Biochemist: The target is the Helicobacter cell division protein ZapA: MTDERLEIALNGKRYVISCKTLHNDVKSELQAVFTQELEPLALLKLYIAKAQEYALICQSLEHLYKSLEGLDSALGDSNVQISPL

The starting minibinder is: DEYDEFVRLLKELARFLDEIDGEPPPELRRIARKVKRKIERLIEKMRNGNFDGRTVRRIAKLLIRLRQILKRLLRVRRFMRILFRIFLNQ

Structure prediction before any mutation:
Amino acid sequence: MTDERLEIALNGKRYVISCKTLHNDVKSELQAVFTQELEPLALLKLYIAKAQEYALICQSLEHLYKSLEGLDSALGDSNVQISPL
Amino acid sequence: DEYDEFVRLLKELARFLDEIDGEPPPELRRIARKVKRKIERLIEKMRNGNFDGRTVRRIAKLLIRLRQILKRLLRVRRFMRILFRIFLNQ
Repeated sequence: MTDERLEIALNGKRYVISCKTLHNDVKSELQAVFTQELEPLALLKLYIAKAQEYALICQSLEHLYKSLEGLDSALGDSNVQISPL
Repeated sequence: DEYDEFVRLLKELARFLDEIDGEPPPELRRIARKVKRKIERLIEKMRNGNFDGRTVRRIAKLLIRLRQILKRLLRVRRFMRILFRIFLNQ
């Protein structure tokens, strides 16, 4: 089996996911989650957990933007113009 | 060399932000564009050569954290899209 495909089992059915364009980190997490067959409720719970994680990461990004804006403001025109004769 | 590594980090972050801009939710698109503009402004300030070492280290710490956040964001977004497609095929 090549690393381009990942077989998963869900609710008594098997699916094939193309991993050709996936980051290795995403592929590894999919393999870990689908080590065992999942029920549909477990899949929904996983999606909701990931949606919450996504929202928290967006909050972290907004916080980081505010930190960058604060640092940029503190730098201001730190470029000093000196005009010697 | 510290300057060159810093510039490489900035360019990598800009590339990650472009990848997010592909098909993000509107709110994420807004935030990503704001962060990208701020990074581009910092690159311009670096070209003017007015950063001291303490300031460079503070910015570098924020950019390393930003890289980690963006990397995780892309991973989670891709994972959610895959889960959603699997769910739709039920």

Structural biologist: All the structures and binding effects we discuss are computed, and however plausible, none is a measurement.

Biochemist: What does R75F do in the first round?

Structural biologist: Predicted binding is essentially unchanged. The binder's Arg75, in helix 3, lies against the target's Asp25 and Val26, forming a salt bridge with Asp25. Phenylalanine gives up that bridge and rests on Val26 and Glu29, while the binder's Arg72 pairs with Glu29. Gains and losses may cancel. The starting design remains our template, the best so far.

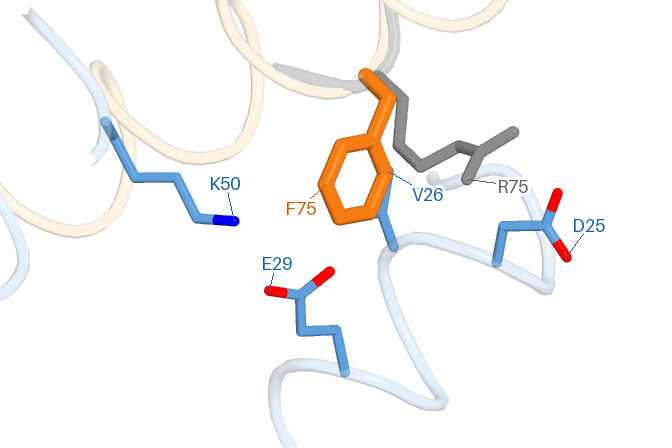
R75F beside target Asp25, Val26, Glu29 and Lys50, with the old side chain gray, the new one orange and target residues blue. Only one of the repeated predictions is pictured each time, with dashes for its possible hydrogen bonds; the description keeps to bonds found in a majority of the models.

Biochemist: And I59A?

Structural biologist: The predicted effect is neutral, so the template stays. Alanine at this helix 3 position still reaches the target's Leu71, as isoleucine does, and the binder's Leu42 now touches Leu71 too. The extra bulk seems dispensable.

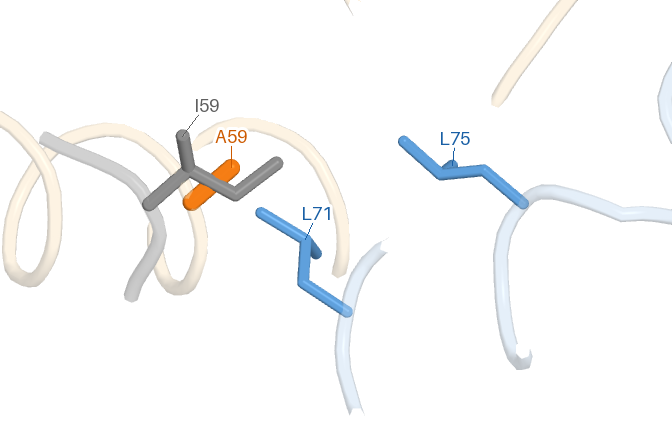
I59A with target Leu71 and Leu75.

Biochemist: What about R72L, L73F and F79W together?

Structural biologist: The modelled interaction gets much weaker, and we keep the template. There, the binder's Arg72 and Leu73 meet the target's Ile57, Leu73 also meets Tyr54, and Phe79 sits among the target's Glu29, Leu30, Val33, Leu46 and Lys50. Larger rings might crowd helix 3, but the variant has no reliable placement, so no single substitution can be blamed.

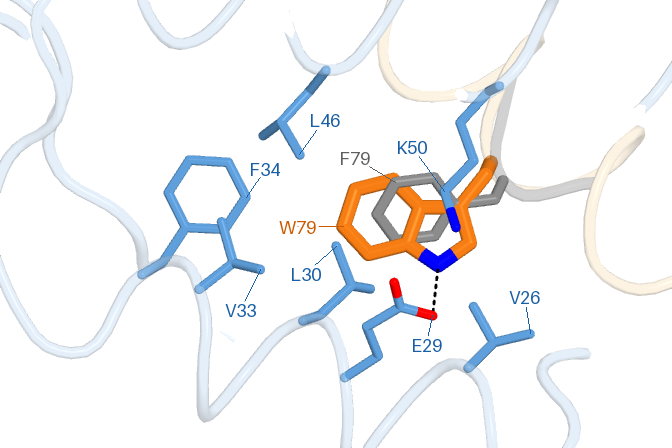
F79W among target residues including Leu30, Val33, Leu46 and Lys50.

Biochemist: How do F51Y, L66Q and F79S fare?

Structural biologist: Their predicted effect is strongly negative, and they are dropped. In the template, the binder's loop residue Phe51 covers the target's Leu75, and its Leu66 covers the target's Leu64. All three substitutions put polar groups on largely hydrophobic contacts, which could be costly, though the modelled complex is too uncertain to show which matters.

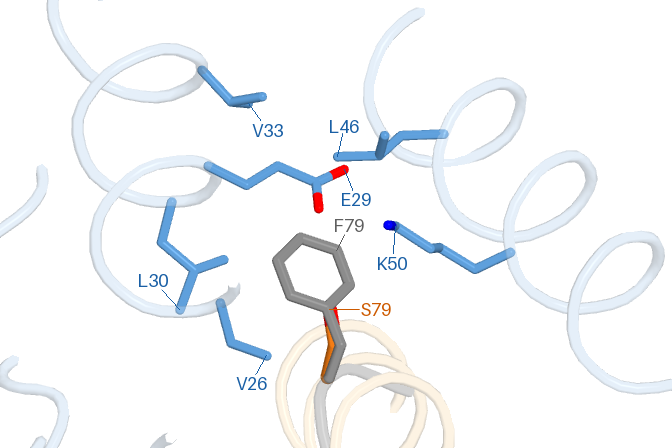
F79S with target residues including Glu29, Leu30, Val33 and Leu46.

Biochemist: Next is K38V.

Structural biologist: Predicted binding is stronger. The binder's Lys38, in helix 2, lies along the target's Tyr65 and Glu69 and forms a salt bridge with Asp72. Valine loses the bridge, keeps the other contacts and adds the target's Leu68, while the binder's Arg41 pairs with Glu69. A compact nonpolar group probably suits that leucine, with the neighboring arginine serving the acids. This becomes the template.

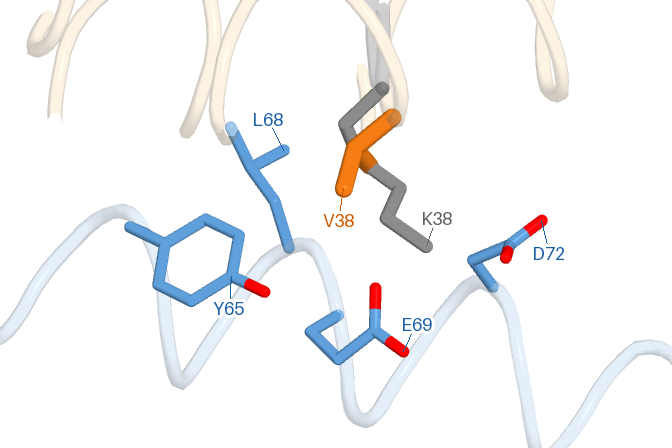
K38V with target Tyr65, Leu68, Glu69 and Asp72.

Biochemist: What happens with F87L?

Structural biologist: The modelled interaction holds steady. Near the end of helix 3, phenylalanine touches the target's Leu43, and leucine reaches Leu44 and Tyr47 as well. However, the binder's Ile86 loses the target's Ile17, and its Asn89 loses a backbone hydrogen bond to Tyr15. It looks like an even trade, and is not adopted.

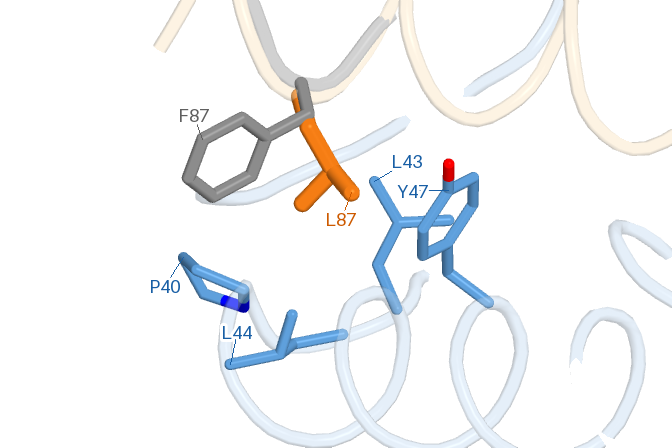
F87L with target Pro40, Leu43, Leu44 and Tyr47.

Biochemist: And F79L on its own?

Structural biologist: There is little change in predicted binding. Leucine keeps the target's Glu29 and Leu30, exchanging Leu46 and Lys50 for Val26, and the binder's Arg75 loses its bridge to Asp25. An aromatic ring appears unnecessary here, but the template keeps it.

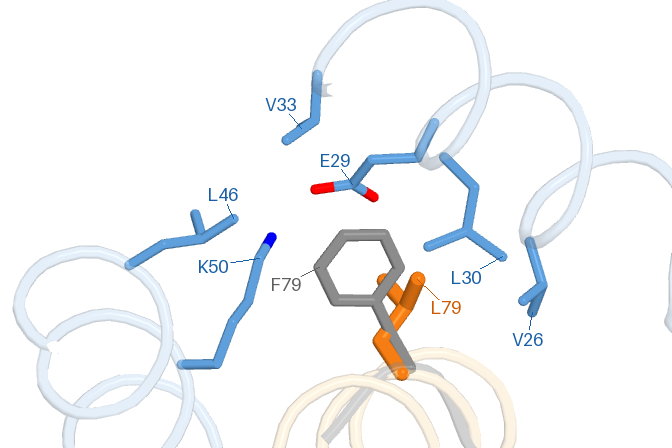
F79L with target Val26, Glu29, Leu30, Leu46 and Lys50.

Biochemist: Does L73I make a difference?

Structural biologist: Hardly any to predicted binding, so we leave it. The side chain stays on the target's Ile57 and shifts from Tyr54 to Leu61. A residue of the same size seems simply to swap one hydrophobic neighbor for another.

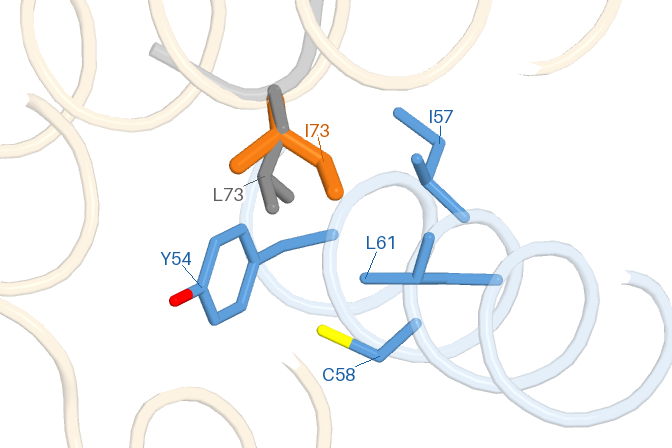
L73I with target Tyr54, Ile57, Cys58 and Leu61.

Biochemist: What comes of K34Y, I59V and Q90E?

Structural biologist: The predicted effect is negative, and the template stands. The binder's Lys34 touches the target's Tyr65. Tyrosine spreads onto Leu68 and Glu69 too and hydrogen bonds to Asp72, but the binder's Val35 and Val38 lose Tyr65, and Val38 loses Leu68. Positions 59 and 90 retain the target's Leu71 and Leu10, respectively. The ring may displace useful packing, though this round cannot isolate it.

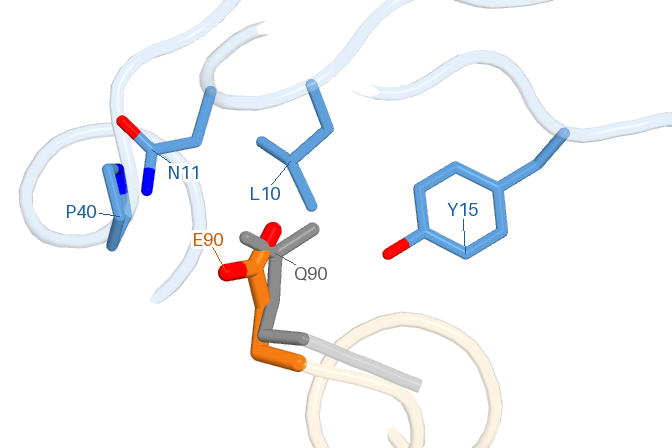
Q90E with target Leu10, Asn11, Tyr15 and Pro40.

Biochemist: How about I31L?

Structural biologist: Predicted binding stays level. This helix 2 residue keeps the target's Leu61 and adds Glu62 and Tyr65. Touching more residues need not mean a better fit, and the template retains isoleucine.

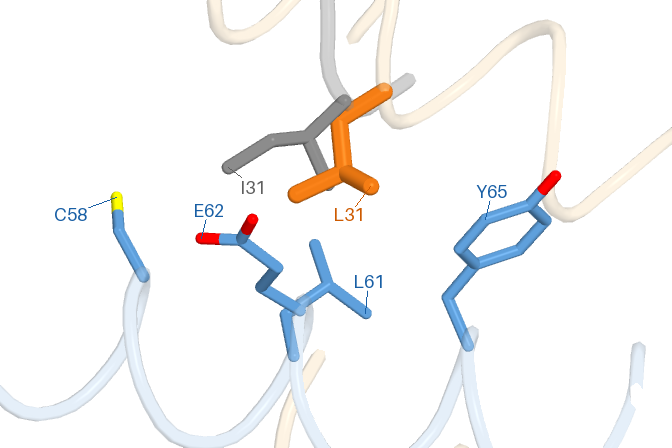
I31L with target Cys58, Leu61, Glu62 and Tyr65.

Biochemist: Now K34S, K45Q and Q90E.

Structural biologist: The modelled interaction gets weaker, so these are discarded. Serine still meets the target's Tyr65. The binder's Lys45 holds the target's Asp72 by a salt bridge and a backbone hydrogen bond, whereas glutamine only grazes Leu75 and Gly76. The binder's Arg41 also loses Glu69. Its Glu90 gains the target's Pro40 and a hydrogen bond to Asn11. Lost charge pairing could contribute, but Q90E appears in both this setback and the K34Y one, so it is also suspect.

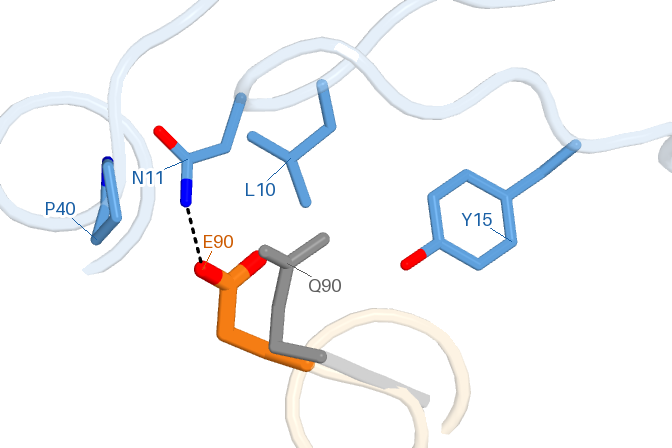
Q90E near target Leu10, Asn11, Tyr15 and Pro40.

Biochemist: What do K45S, R58Y and I59V give?

Structural biologist: A neutral predicted effect, leaving the template in place. The binder's Ser45 has no lasting hold on the target, and its Arg41 again loses Glu69. Its Tyr58 keeps arginine's contact with the target's Leu71 and adds the target's Ile82, while Val59 stays on Leu71. Either the new packing compensates or those salt bridges matter little, which cautions against blaming K45Q earlier.

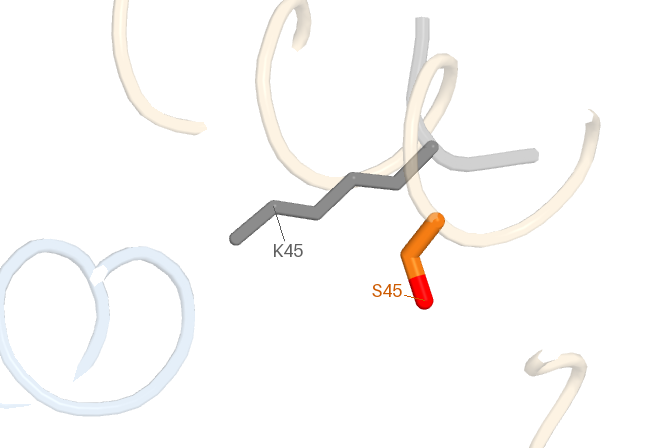
K45S, with the old binder laid onto the new pose and no target residue close enough to draw.

Biochemist: And L42Y, L62Q and L66K?

Structural biologist: Predicted binding is far weaker, and none is kept. In the template, the binder's Leu42 touches the target's Asp72, Leu62 lies on Leu64, Ser67 and Leu68, and Leu66 also meets Leu64. Polar or charged groups plausibly suit that leucine-rich face poorly, but without a trustworthy model of the complex, the added tyrosine could equally be responsible.

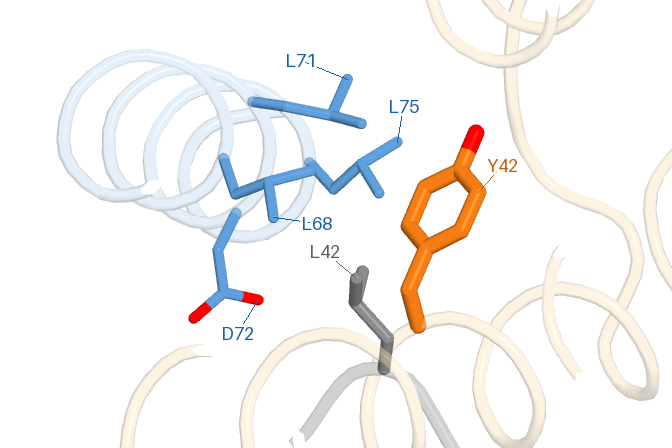
L42Y with target Leu68, Leu71, Asp72 and Leu75.

Biochemist: What is the effect of L73A?

Structural biologist: The modelled interaction gets stronger. Leucine presses on the target's Tyr54 and Ile57, while alanine only brushes them and Leu61. The binder's Glu27 now lies against Tyr54 and hydrogen bonds to it, and its Ile31 reaches Glu62, although Val38 and Leu62 shed some contacts. Since isoleucine brings no gain, I infer that less bulk lets the helices settle differently around Tyr54. This is the new template.

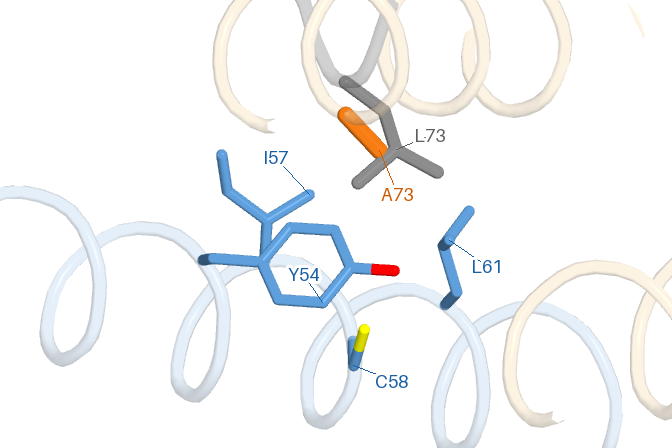
L73A with target Tyr54, Ile57, Cys58 and Leu61.

Biochemist: Where does K34R leave us?

Structural biologist: With about the same predicted binding and the same template. Lysine here now forms a salt bridge with the target's Glu62 and rests on Tyr65. Arginine, also long and positive, does both.

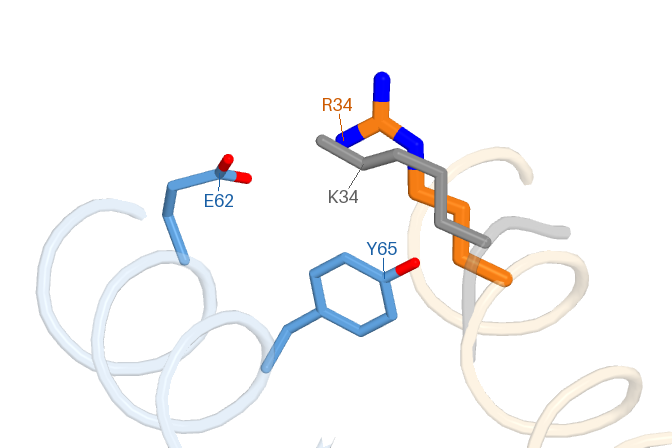
K34R with target Glu62 and Tyr65.

Biochemist: What about R72M, R77Y and F79V?

Structural biologist: The predicted effect is positive, and all three enter the template. Methionine keeps the target's Ile57 but loses arginine's salt bridge to Glu53. Tyrosine replaces arginine against the target's Tyr54. Valine retains the target's Glu29 and Lys50, trading Leu30 and Leu46 for Val26. The binder's Arg75 switches its bridge from Asp25 to Glu29, though it comes near the like-charged Lys50. Uncharged side chains may suit Ile57 and Tyr54 better, but the credit cannot be divided.

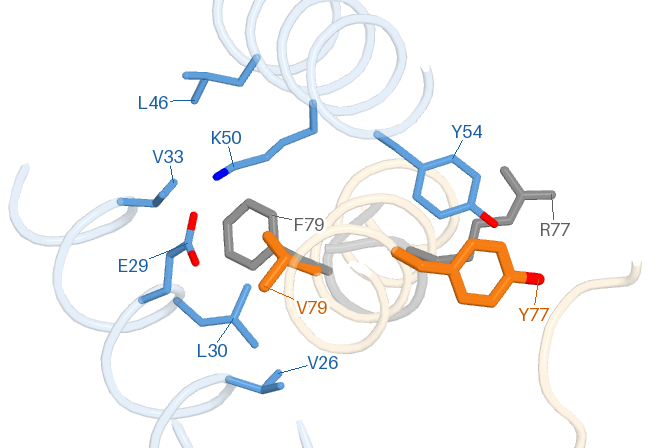
F79V and R77Y with target residues including Val26, Glu29, Lys50 and Tyr54.

Biochemist: Which design is best overall?

Structural biologist: The one carrying K38V, R72M, L73A, Y77 from R77Y, and F79V. Its modelled complex is confident, and predicted binding is far stronger than at the start: DEYDEFVRLLKELARFLDEIDGEPPPELRRIARKVKRVIERLIEKMRNGNFDGRTVRRIAKLLIRLRQILKMALRVYRVMRILFRIFLNQ

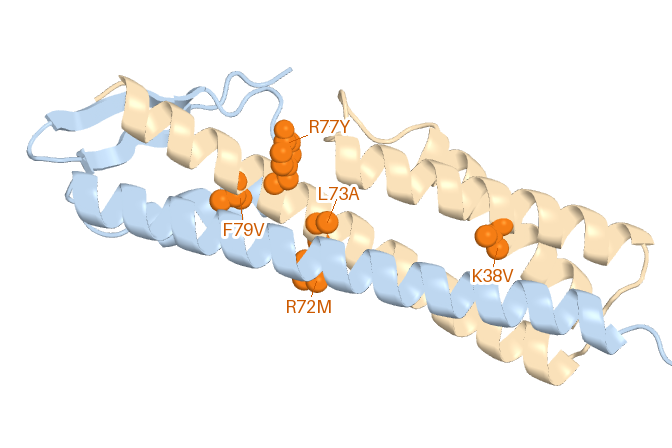
The whole final complex, with the target pale blue, the binder pale orange and side chains that differ from the start as orange spheres.

Biochemist: So what does this target want from a binder?

Structural biologist: The predictions favor a long hydrophobic face on helix 3. The binder's Leu62, Leu66, Ile69 and Leu70 cover the target's Leu61-to-Leu71 stretch, Val76 and Met80 meet the Tyr47-to-Ile57 stretch, and Leu83, Ile86 and Phe87 gather around Leu43.

They favor compact side chains at binder positions 38 and 73, valine and alanine, and, as a set, Met72, Tyr77 and Val79. Positive residues at 34, 41 and 45 complement the target's Glu62, Glu69 and Asp72, though individual salt bridges can be expendable. Positions 31, 59, 75 and 87 tolerate the nonpolar replacements tried.

They argue against combinations that add polarity at binder positions 62, 66 or 79, enlarge 73 and 79, or pair Glu90 with the loss of Lys34, although those warnings all rest on grouped substitutions.